# Antibody Fv mutations at the surface of a FeoA-like domain

The target is a ferrous iron transporter FeoA-like domain-containing protein.

Target sequence: MSESIQLHLLQRGQHGTITKVNGTGALRRRFVEMGIVKGETILLERHAPLGDPMAYFIKGYHLALRKEEAAQIEVVLG

Starting Fv: VH: QVQLKQSDAELVKPGASVKISCKASGYNFTIYGMHWVKQKPEQGLDWIGYIIPMDDWTKYNEKFKDKVTLTADKSSSTASMHLNSLTSEDSAVYFCKRVGVGEFYWGQGTTLTVSS VL: DILMTQSHKFMSTSVGDRVSITCKASQDVKNNVAWYQQKPGRSPKVLIYSASSRYTGVPDRFTGSGSGTDFTLTISNVQSEDLTDYFCQQDHSPQSTFGVGTKLELK

Predicted complex (target, then binder):
Amino acid sequence: MSESIQLHLLQRGQHGTITKVNGTGALRRRFVEMGIVKGETILLERHAPLGDPMAYFIKGYHLALRKEEAAQIEVVLG
Amino acid sequence: QVQLKQSDAELVKPGASVKISCKASGYNFTIYGMHWVKQKPEQGLDWIGYIIPMDDWTKYNEKFKDKVTLTADKSSSTASMHLNSLTSEDSAVYFCKRVGVGEFYWGQGTTLTVSS
Amino acid sequence: DILMTQSHKFMSTSVGDRVSITCKASQDVKNNVAWYQQKPGRSPKVLIYSASSRYTGVPDRFTGSGSGTDFTLTISNVQSEDLTDYFCQQDHSPQSTFGVGTKLELK
Repeated sequence: MSESIQLHLLQRGQHGTITKVNGTGALRRRFVEMGIVKGETILLERHAPLGDPMAYFIKGYHLALRKEEAAQIEVVLG
Repeated sequence: QVQLKQSDAELVKPGASVKISCKASGYNFTIYGMHWVKQKPEQGLDWIGYIIPMDDWTKYNEKFKDKVTLTADKSSSTASMHLNSLTSEDSAVYFCKRVGVGEFYWGQGTTLTVSS
Repeated sequence: DILMTQSHKFMSTSVGDRVSITCKASQDVKNNVAWYQQKPGRSPKVLIYSASSRYTGVPDRFTGSGSGTDFTLTISNVQSEDLTDYFCQQDHSPQSTFGVGTKLELK
């Protein structure tokens, strides 16, 4: 069974299934509004040239997250 | 309210270039991808590409890669599509759109007519 | 690219009827399909997303079904304003694609 990892540790082109969404307050509310919830599949498309932000694809749309934001999300590969 | 307001219809000559703009309001422009779609009369929709304004990351449909350049201006919340070397095949209605979970927002469309 | 095929460009129906519009994907797209309605001169309007979720404000007579490769938009009790164009779209991959559309006409 795959271990969960933080979302920002995905490699380009990898999918992860969200297992846990950490964070509190406004950040957590923002994640819910963006559809970042347990059970959803998320793809890392690329890092910015400086490694931050990261571009993800989830539920049919693209969004950028900062490294510290992505670190609050745990996924298992696949 | 999320709104995407596109620039006015354009009538241009073959060989020219044109810029079609899409001004966004009502959401955080920088973190969501802005997509562009082409629709020729009596034909289906062709996805052109997207841009993520935060860092100007772009992805293009290969068939439009040499025709289209996408840009974004964060200060004015405006995404733009530049089309070069226009031919009659570029005559179409062009839409910008932004998608989120359960959210589907389209601009009103910009008609481009390329005529001799 | 993932090809989305709508087998009928035109379909004839009558007000009050039930009609089903189909869309086939060339590979498994899970439930990542949306259905749009488009009236002449207007932008597309989403009816269904995630294969079966009705968008806010869309009447109950519109239902979506299917998963994997076969998808259906069903319109119950067709109204005169429903006699227009319908497109499917896959958003499974970042390079999204659309069906060519089905025009619903009065019989």

The site centres on strands bearing Phe57, Tyr61, His62 and Ala64, flanked by loops and a helix. Numbering is sequential along each chain; binder residues are marked VH or VL, and unmarked residues are the target's. Structures and binding effects alike are predictions, not measurements, and may be mistaken. Each trial modifies the incumbent, the best design so far.

## The strands around His62 and Arg46

Trial 1 changes VH tyrosine 32 to threonine and VH glycine 33 to leucine, in CDR-H1. The tyrosine rests against Tyr61, and the glycine forms a backbone hydrogen bond with His62. Engineered into the incumbent, these mutations are predicted to loosen binding. No reliable pose emerges; lost aromatic packing or crowding by leucine could be responsible.

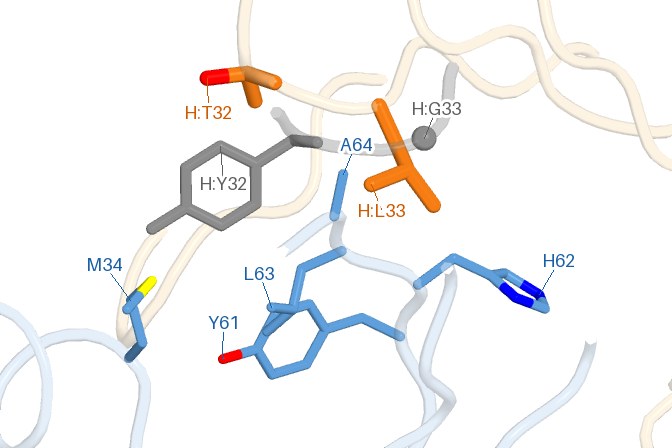
VH tyrosine 32 to threonine and glycine 33 to leucine, overlaid on the earlier pose near Tyr61 and His62, with old side chains gray, new ones orange and target residues blue. The close-ups each come from a single predicted structure, whose polar contacts are dashed; some don't hold up in repeat predictions, and the text doesn't count them.

Trial 2 changes VH tryptophan 57 to aspartate and VL aspartate 91 to phenylalanine, replacing residues that contact Arg46 and Gly60, respectively. The pair renders the binder less potent in prediction. Its placement is uncertain, but aspartate, despite complementing arginine's charge, may poorly replace a broad ring.

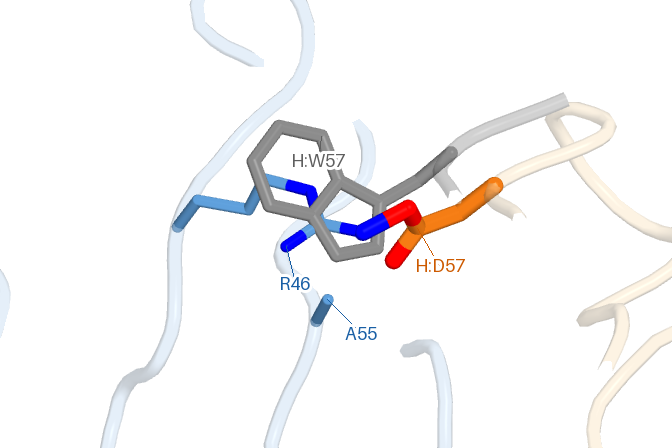
VH tryptophan 57 to aspartate, with Arg46 and Ala55.

Trial 3 changes VH aspartate 55 to glutamate and VL histidine 92 to tyrosine. The aspartate forms a salt bridge with Arg46 and contacts Pro53; the histidine grazes Phe57. The binder bearing both is predicted to stick about as well as the incumbent, which stays. Retained charge and aromatic character may explain this, though the pose is unresolved.

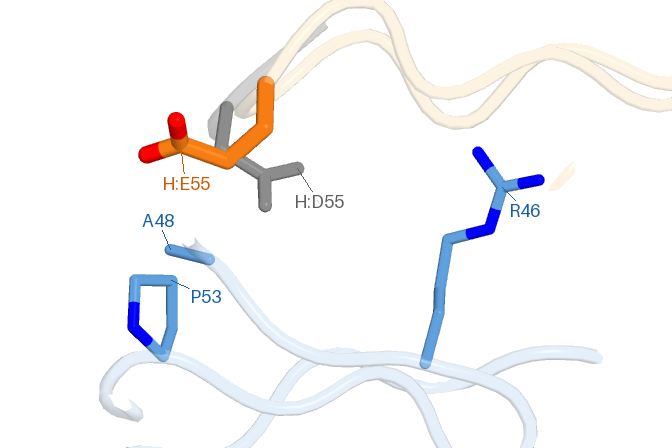
VH aspartate 55 to glutamate, with Arg46, Ala48 and Pro53.

Trial 4 changes VH tyrosine 50 to lysine, removing a CDR-H2 residue that hydrogen-bonds to Glu45 and His62 and lies against the latter. The variant shows reduced predicted binding and no dependable pose. A flexible cation probably cannot reproduce the ring's fit, even with Glu45 nearby.

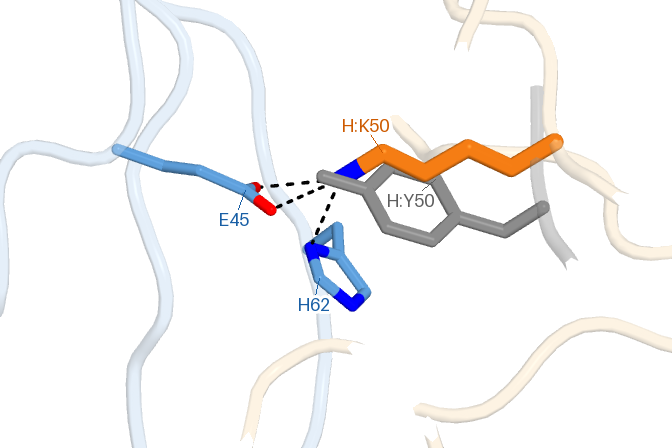
VH tyrosine 50 to lysine, with Glu45 and His62.

## The Tyr61 and Phe57 surfaces

Trial 5 changes VH tyrosine 32 to arginine, VH glycine 100 to aspartate and VL proline 94 to glycine. The tyrosine packs against Tyr61, which the glycine only brushes; the proline meets Leu43, Glu45, Phe57 and His62. With these mutations, the binder appears in the model to bind less tightly. The geometry is uncertain, but losing proline plausibly costs both packing and CDR-L3 rigidity.

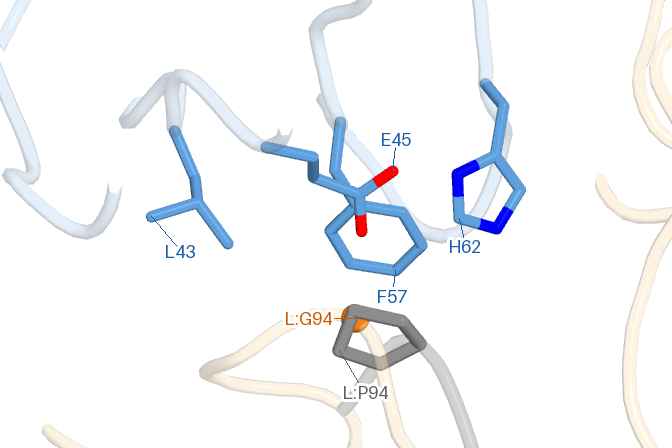
VL proline 94 to glycine, with Leu43, Glu45, Phe57 and His62.

Trial 6 changes VH valine 101 to methionine, VL asparagine 31 to glutamate and VL serine 93 to isoleucine. The valine, in CDR-H3, contacts Gly35, Lys59 and Tyr61; the asparagine skims Lys59, and the serine Phe57. Introduced together, the mutations loosen predicted binding. Without a trustworthy pose, the cause remains open.

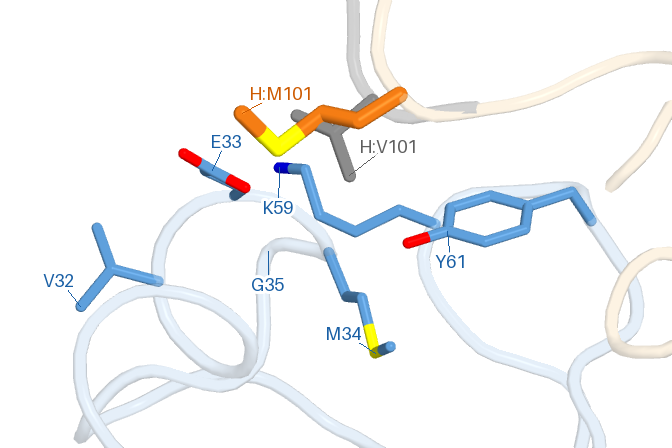
VH valine 101 to methionine, with Gly35, Lys59 and Tyr61.

Trial 7 changes only VL serine 93 to leucine, at that marginal Phe57 contact. This leaves the binder neither more nor less potent in prediction, and the incumbent stands. Leucine also just grazes Phe57, suggesting little added burial, although VH Ile52 now reaches Ala55 and VH Val101 reaches Met34.

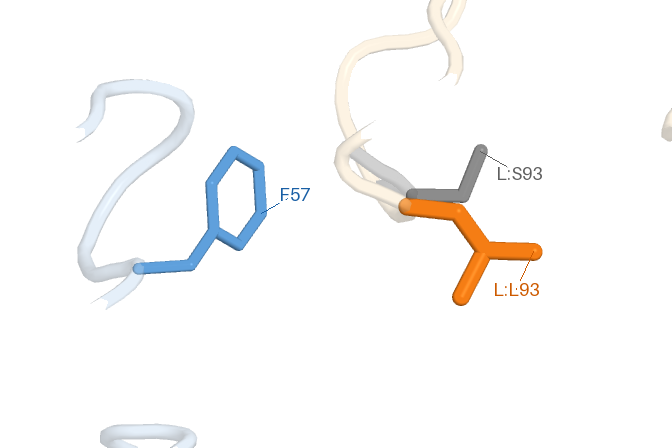
VL serine 93 to leucine, with Phe57.

Trial 8 changes VH glycine 100 to phenylalanine and VL serine 93 to threonine, at light contacts with Tyr61 and Phe57, respectively. The resulting binder is expected to stick worse than the incumbent. It cannot be placed with confidence; CDR-H3 may need glycine's small size or backbone freedom.

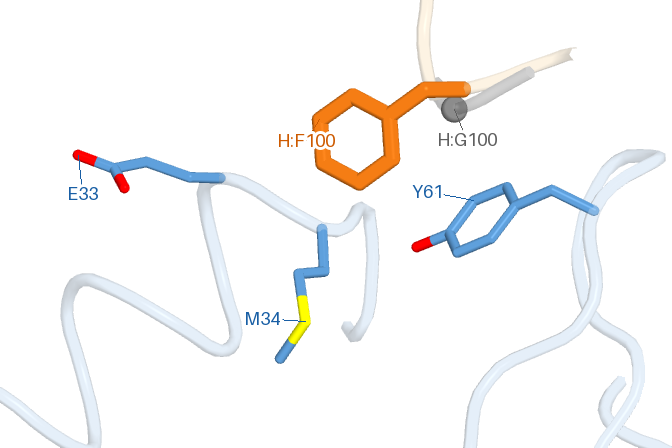
VH glycine 100 to phenylalanine, with Glu33, Met34 and Tyr61.

Trial 9 changes VH tyrosine 50 to glutamine, VH valine 99 to tyrosine and VH glycine 100 to phenylalanine. The tyrosine engages Glu45 and His62, the valine abuts Tyr61, and the glycine borders it. The variant shows reduced computed binding, with no settled pose. Adjacent aromatics may crowd Tyr61, while glutamine forfeits the ring against His62.

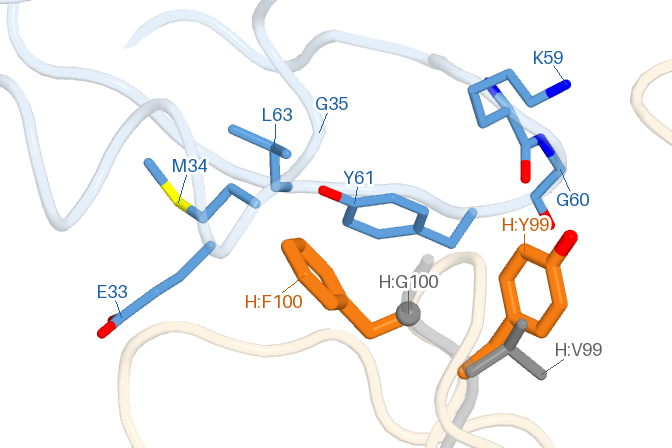
VH valine 99 to tyrosine and glycine 100 to phenylalanine, overlaid on the earlier pose near Met34, Tyr61 and Leu63.

## The Pro49–Pro53 loop and the helix edge

Trial 10 changes VH aspartate 55 to tyrosine, VH valine 101 to histidine and VL serine 93 to leucine. The aspartate contacts Arg46 and Pro53, the valine Gly35, Lys59 and Tyr61, and the serine, faintly, Phe57. With all three, the binder appears in the model to bind far more tightly and becomes the incumbent. VH Tyr55 gives up the salt bridge and covers Ala48, Pro49 and Pro53, while VH His101 meets Met34, Gly35 and Tyr61. VL Leu93 still skims Phe57, and VH Gly33 loses its hydrogen bond. Aromatic rings suit proline surfaces, and the leucine alone is neutral, so the VH mutations probably matter most, in unknown shares.

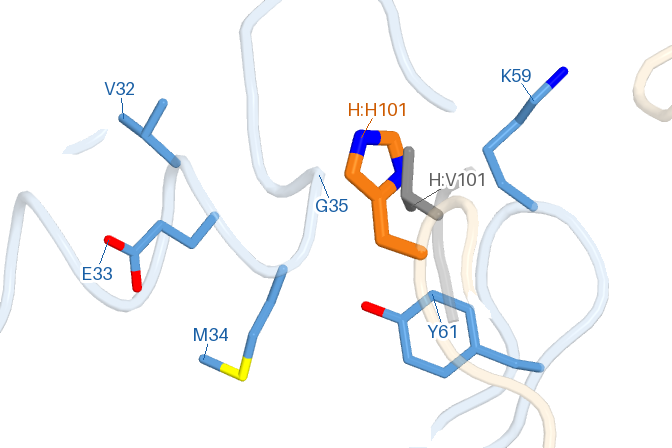
VH valine 101 to histidine, with Met34, Gly35, Lys59 and Tyr61.

Trial 11 changes VH glycine 100 to phenylalanine, VH histidine 101 to leucine and VL histidine 92 to isoleucine. The glycine brushes Tyr61, the VH histidine contacts Met34, Gly35 and Tyr61, and the VL histidine grazes Phe57. Built into the incumbent, they greatly loosen predicted binding. Phenylalanine packs against Tyr61 and leucine keeps histidine's partners, but isoleucine reaches His15 and Thr41, outside the site. CDR-H1 loses Leu63 and its backbone bond to Ala64, suggesting an unfavorable shift of the Fv.

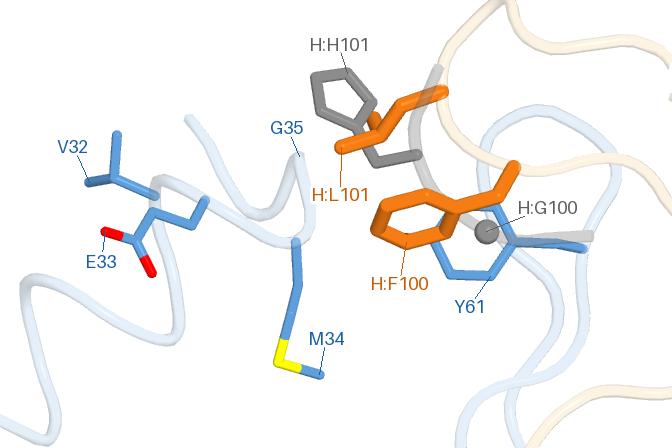
VH glycine 100 to phenylalanine and histidine 101 to leucine, with Met34, Gly35 and Tyr61.

Trial 12 changes VH histidine 35 to asparagine, VH tyrosine 55 to lysine and VL asparagine 31 to aspartate. The tyrosine covers Ala48, Pro49 and Pro53; the histidine lightly touches His62, and the asparagine Lys59. These render the binder far less potent in prediction. Lysine retains only Pro53, aspartate has no steady partner, and VH Tyr32 loses Leu63. Uncovering the proline loop is a plausible contributor.

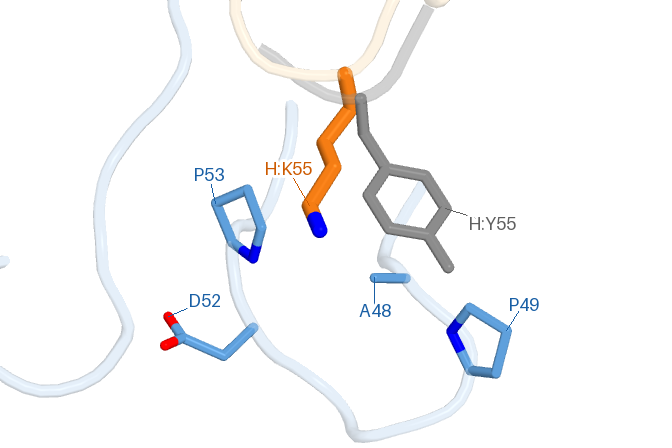
VH tyrosine 55 to lysine, with Ala48, Pro49, Asp52 and Pro53.

Trial 13 changes VH methionine 54 to phenylalanine, where the side chain lies against Pro53 and Ala64. The binder bearing it is predicted to stick far worse than the incumbent. No credible pose results, and a rigid ring may not fit where methionine can bend.

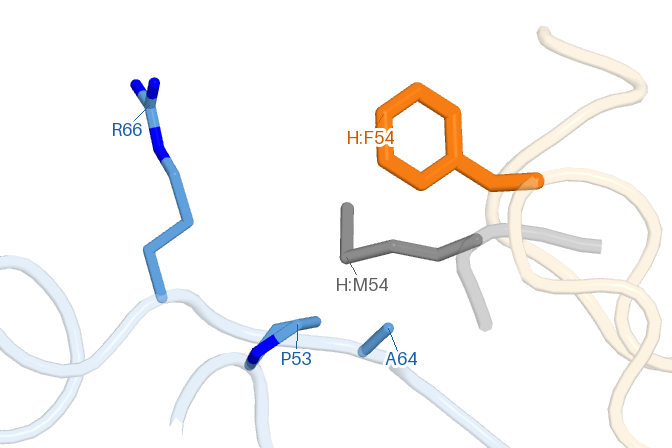
VH methionine 54 to phenylalanine, with Pro53, Ala64 and Arg66.

## His62 and the neighbouring helix

Trial 14 changes VH glycine 33 to alanine, at a position now only grazing His62. The variant shows greatly improved predicted binding and becomes the incumbent. Alanine packs against His62, VH His101 gains Glu33, and VL Leu93 gains Leu43 and Glu45, while VL Asp91 and VL Pro94 shed contacts. The methyl probably fills a small gap, one that leucine in trial 1 may overfill.

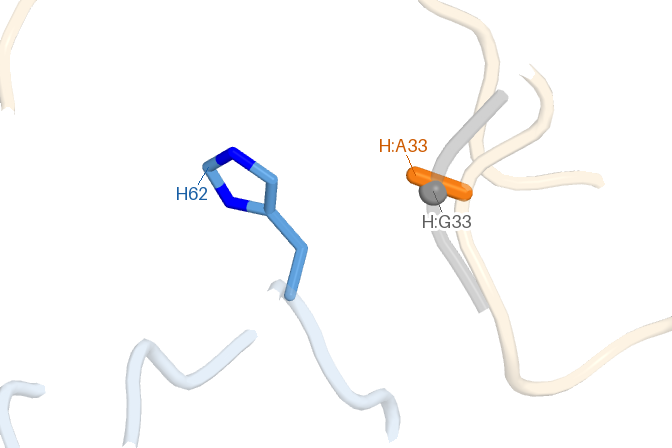
VH glycine 33 to alanine, with His62.

Trial 15 changes VH glycine 100 to arginine, at the edge of Tyr61. With it, the binder appears in the model to bind far less tightly. Arginine forms a salt bridge with Glu33 and leans on Tyr61, yet the VH His101 and VL Leu93 gains of trial 14 disappear and the older VL contacts return. This supports a need for glycine's size or flexibility here.

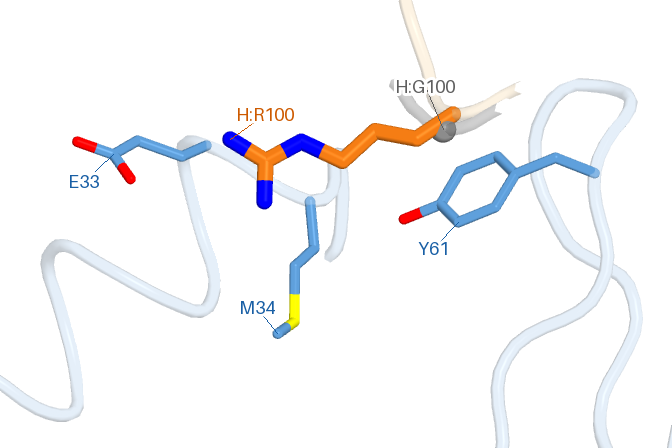
VH glycine 100 to arginine, with Glu33, Met34 and Tyr61.

Trial 16 changes VH threonine 58 to glutamate, VH lysine 59 to glutamine and VH histidine 101 to arginine. The threonine makes a backbone hydrogen bond to Arg46, the lysine has no stable partner, and the histidine contacts Glu33, Met34, Gly35, Lys59 and Tyr61. Engineered together, the mutations sharply loosen predicted binding. The pose is undetermined, but arginine may fit poorly where a compact ring sits.

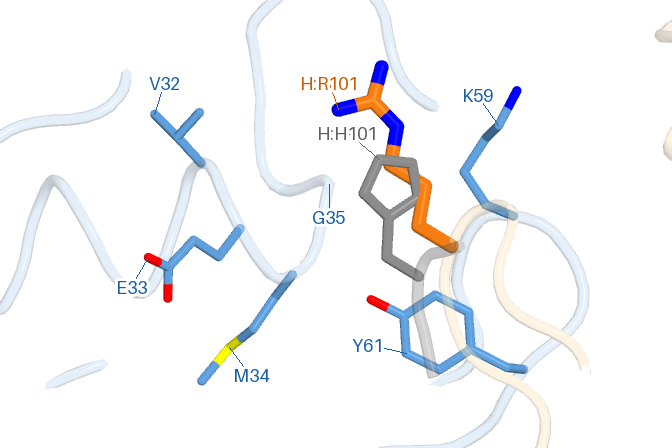
VH histidine 101 to arginine, with Glu33, Met34, Gly35, Lys59 and Tyr61.

## The rim from Ala48 to Arg66

Trial 17 changes VH isoleucine 52 to leucine, VH tyrosine 55 to leucine and VL leucine 93 to serine. The isoleucine skims Ala55, His62 and Ala64, the tyrosine covers the proline loop, and the leucine meets Leu43, Glu45 and Phe57. The set renders the binder less potent in prediction. VH Leu52 packs against Ala55 and Ala64, while VL Ser93 just brushes Phe57. VH Leu55 abandons Ala48 and Pro49 and takes over His47, Pro53 and Met54 from VH Trp57, probably a poor exchange.

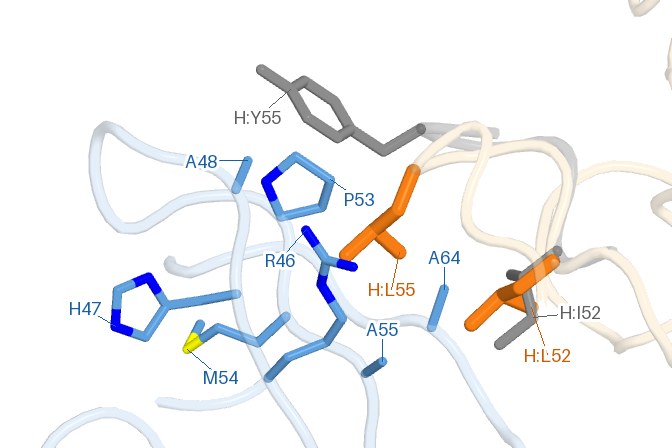
VH isoleucine 52 to leucine and tyrosine 55 to leucine, with His47, Pro53, Met54, Ala55 and Ala64.

Trial 18 changes VH threonine 30 to glutamate and VH glycine 102 to threonine. The threonine grazes Ala64, and the glycine has no steady contact. The binder bearing both is predicted to stick better than the incumbent and replaces it. Glutamate only brushes Ala64 and Arg66, and the new threonine makes no lasting contact, so packing does not explain the gain; attraction to Arg66 is possible.

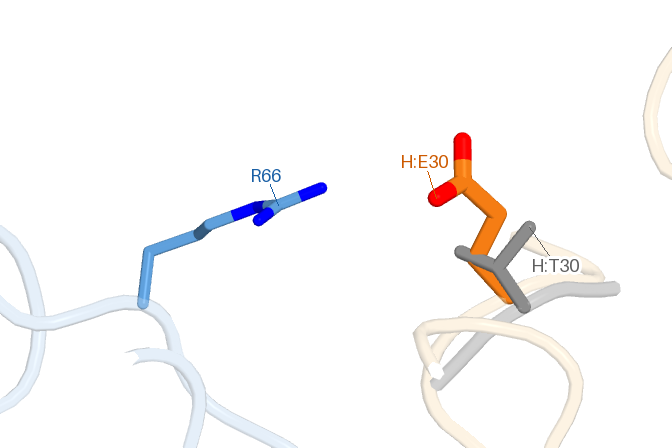
VH threonine 30 to glutamate, with Arg66.

## The interface as a whole

The trial 18 design is best overall, with a confidently modelled interface and far stronger predicted binding than the start. It carries VH Glu30, Ala33, Tyr55, His101 and Thr102, and VL Leu93.

Final Fv: VH: QVQLKQSDAELVKPGASVKISCKASGYNFEIYAMHWVKQKPEQGLDWIGYIIPMYDWTKYNEKFKDKVTLTADKSSSTASMHLNSLTSEDSAVYFCKRVGHTEFYWGQGTTLTVSS VL: DILMTQSHKFMSTSVGDRVSITCKASQDVKNNVAWYQQKPGRSPKVLIYSASSRYTGVPDRFTGSGSGTDFTLTISNVQSEDLTDYFCQQDHLPQSTFGVGTKLELK

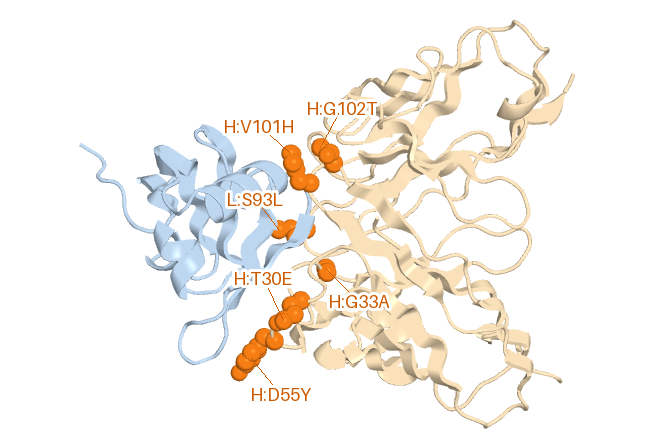
The final complex, with the target pale blue, the binder pale orange and side chains that differ from the start as orange spheres.

The predictions favor close packing along the strands. VH Ile31 makes a backbone bond to Ala64, VH Tyr32 covers Tyr61 and Leu63, and His62 takes a small methyl from VH Ala33 and a ring from VH Tyr50. Around Pro53 they favor flexible VH Met54 beside aromatic VH Tyr55 and VH Trp57, with VH Thr58 making a backbone hydrogen bond to Arg46. Compact VH His101 bridges the helix edge and Tyr61, and VL Leu93 meets Phe57, though the support for these and for VH Tyr55 comes from combined mutations.

The predictions most clearly disfavor lysine at VH 50, phenylalanine at VH 54 and arginine at VH 100, where every replacement of glycine accompanies a loss. Salt bridges appear not to be worth pursuing at the expense of fit.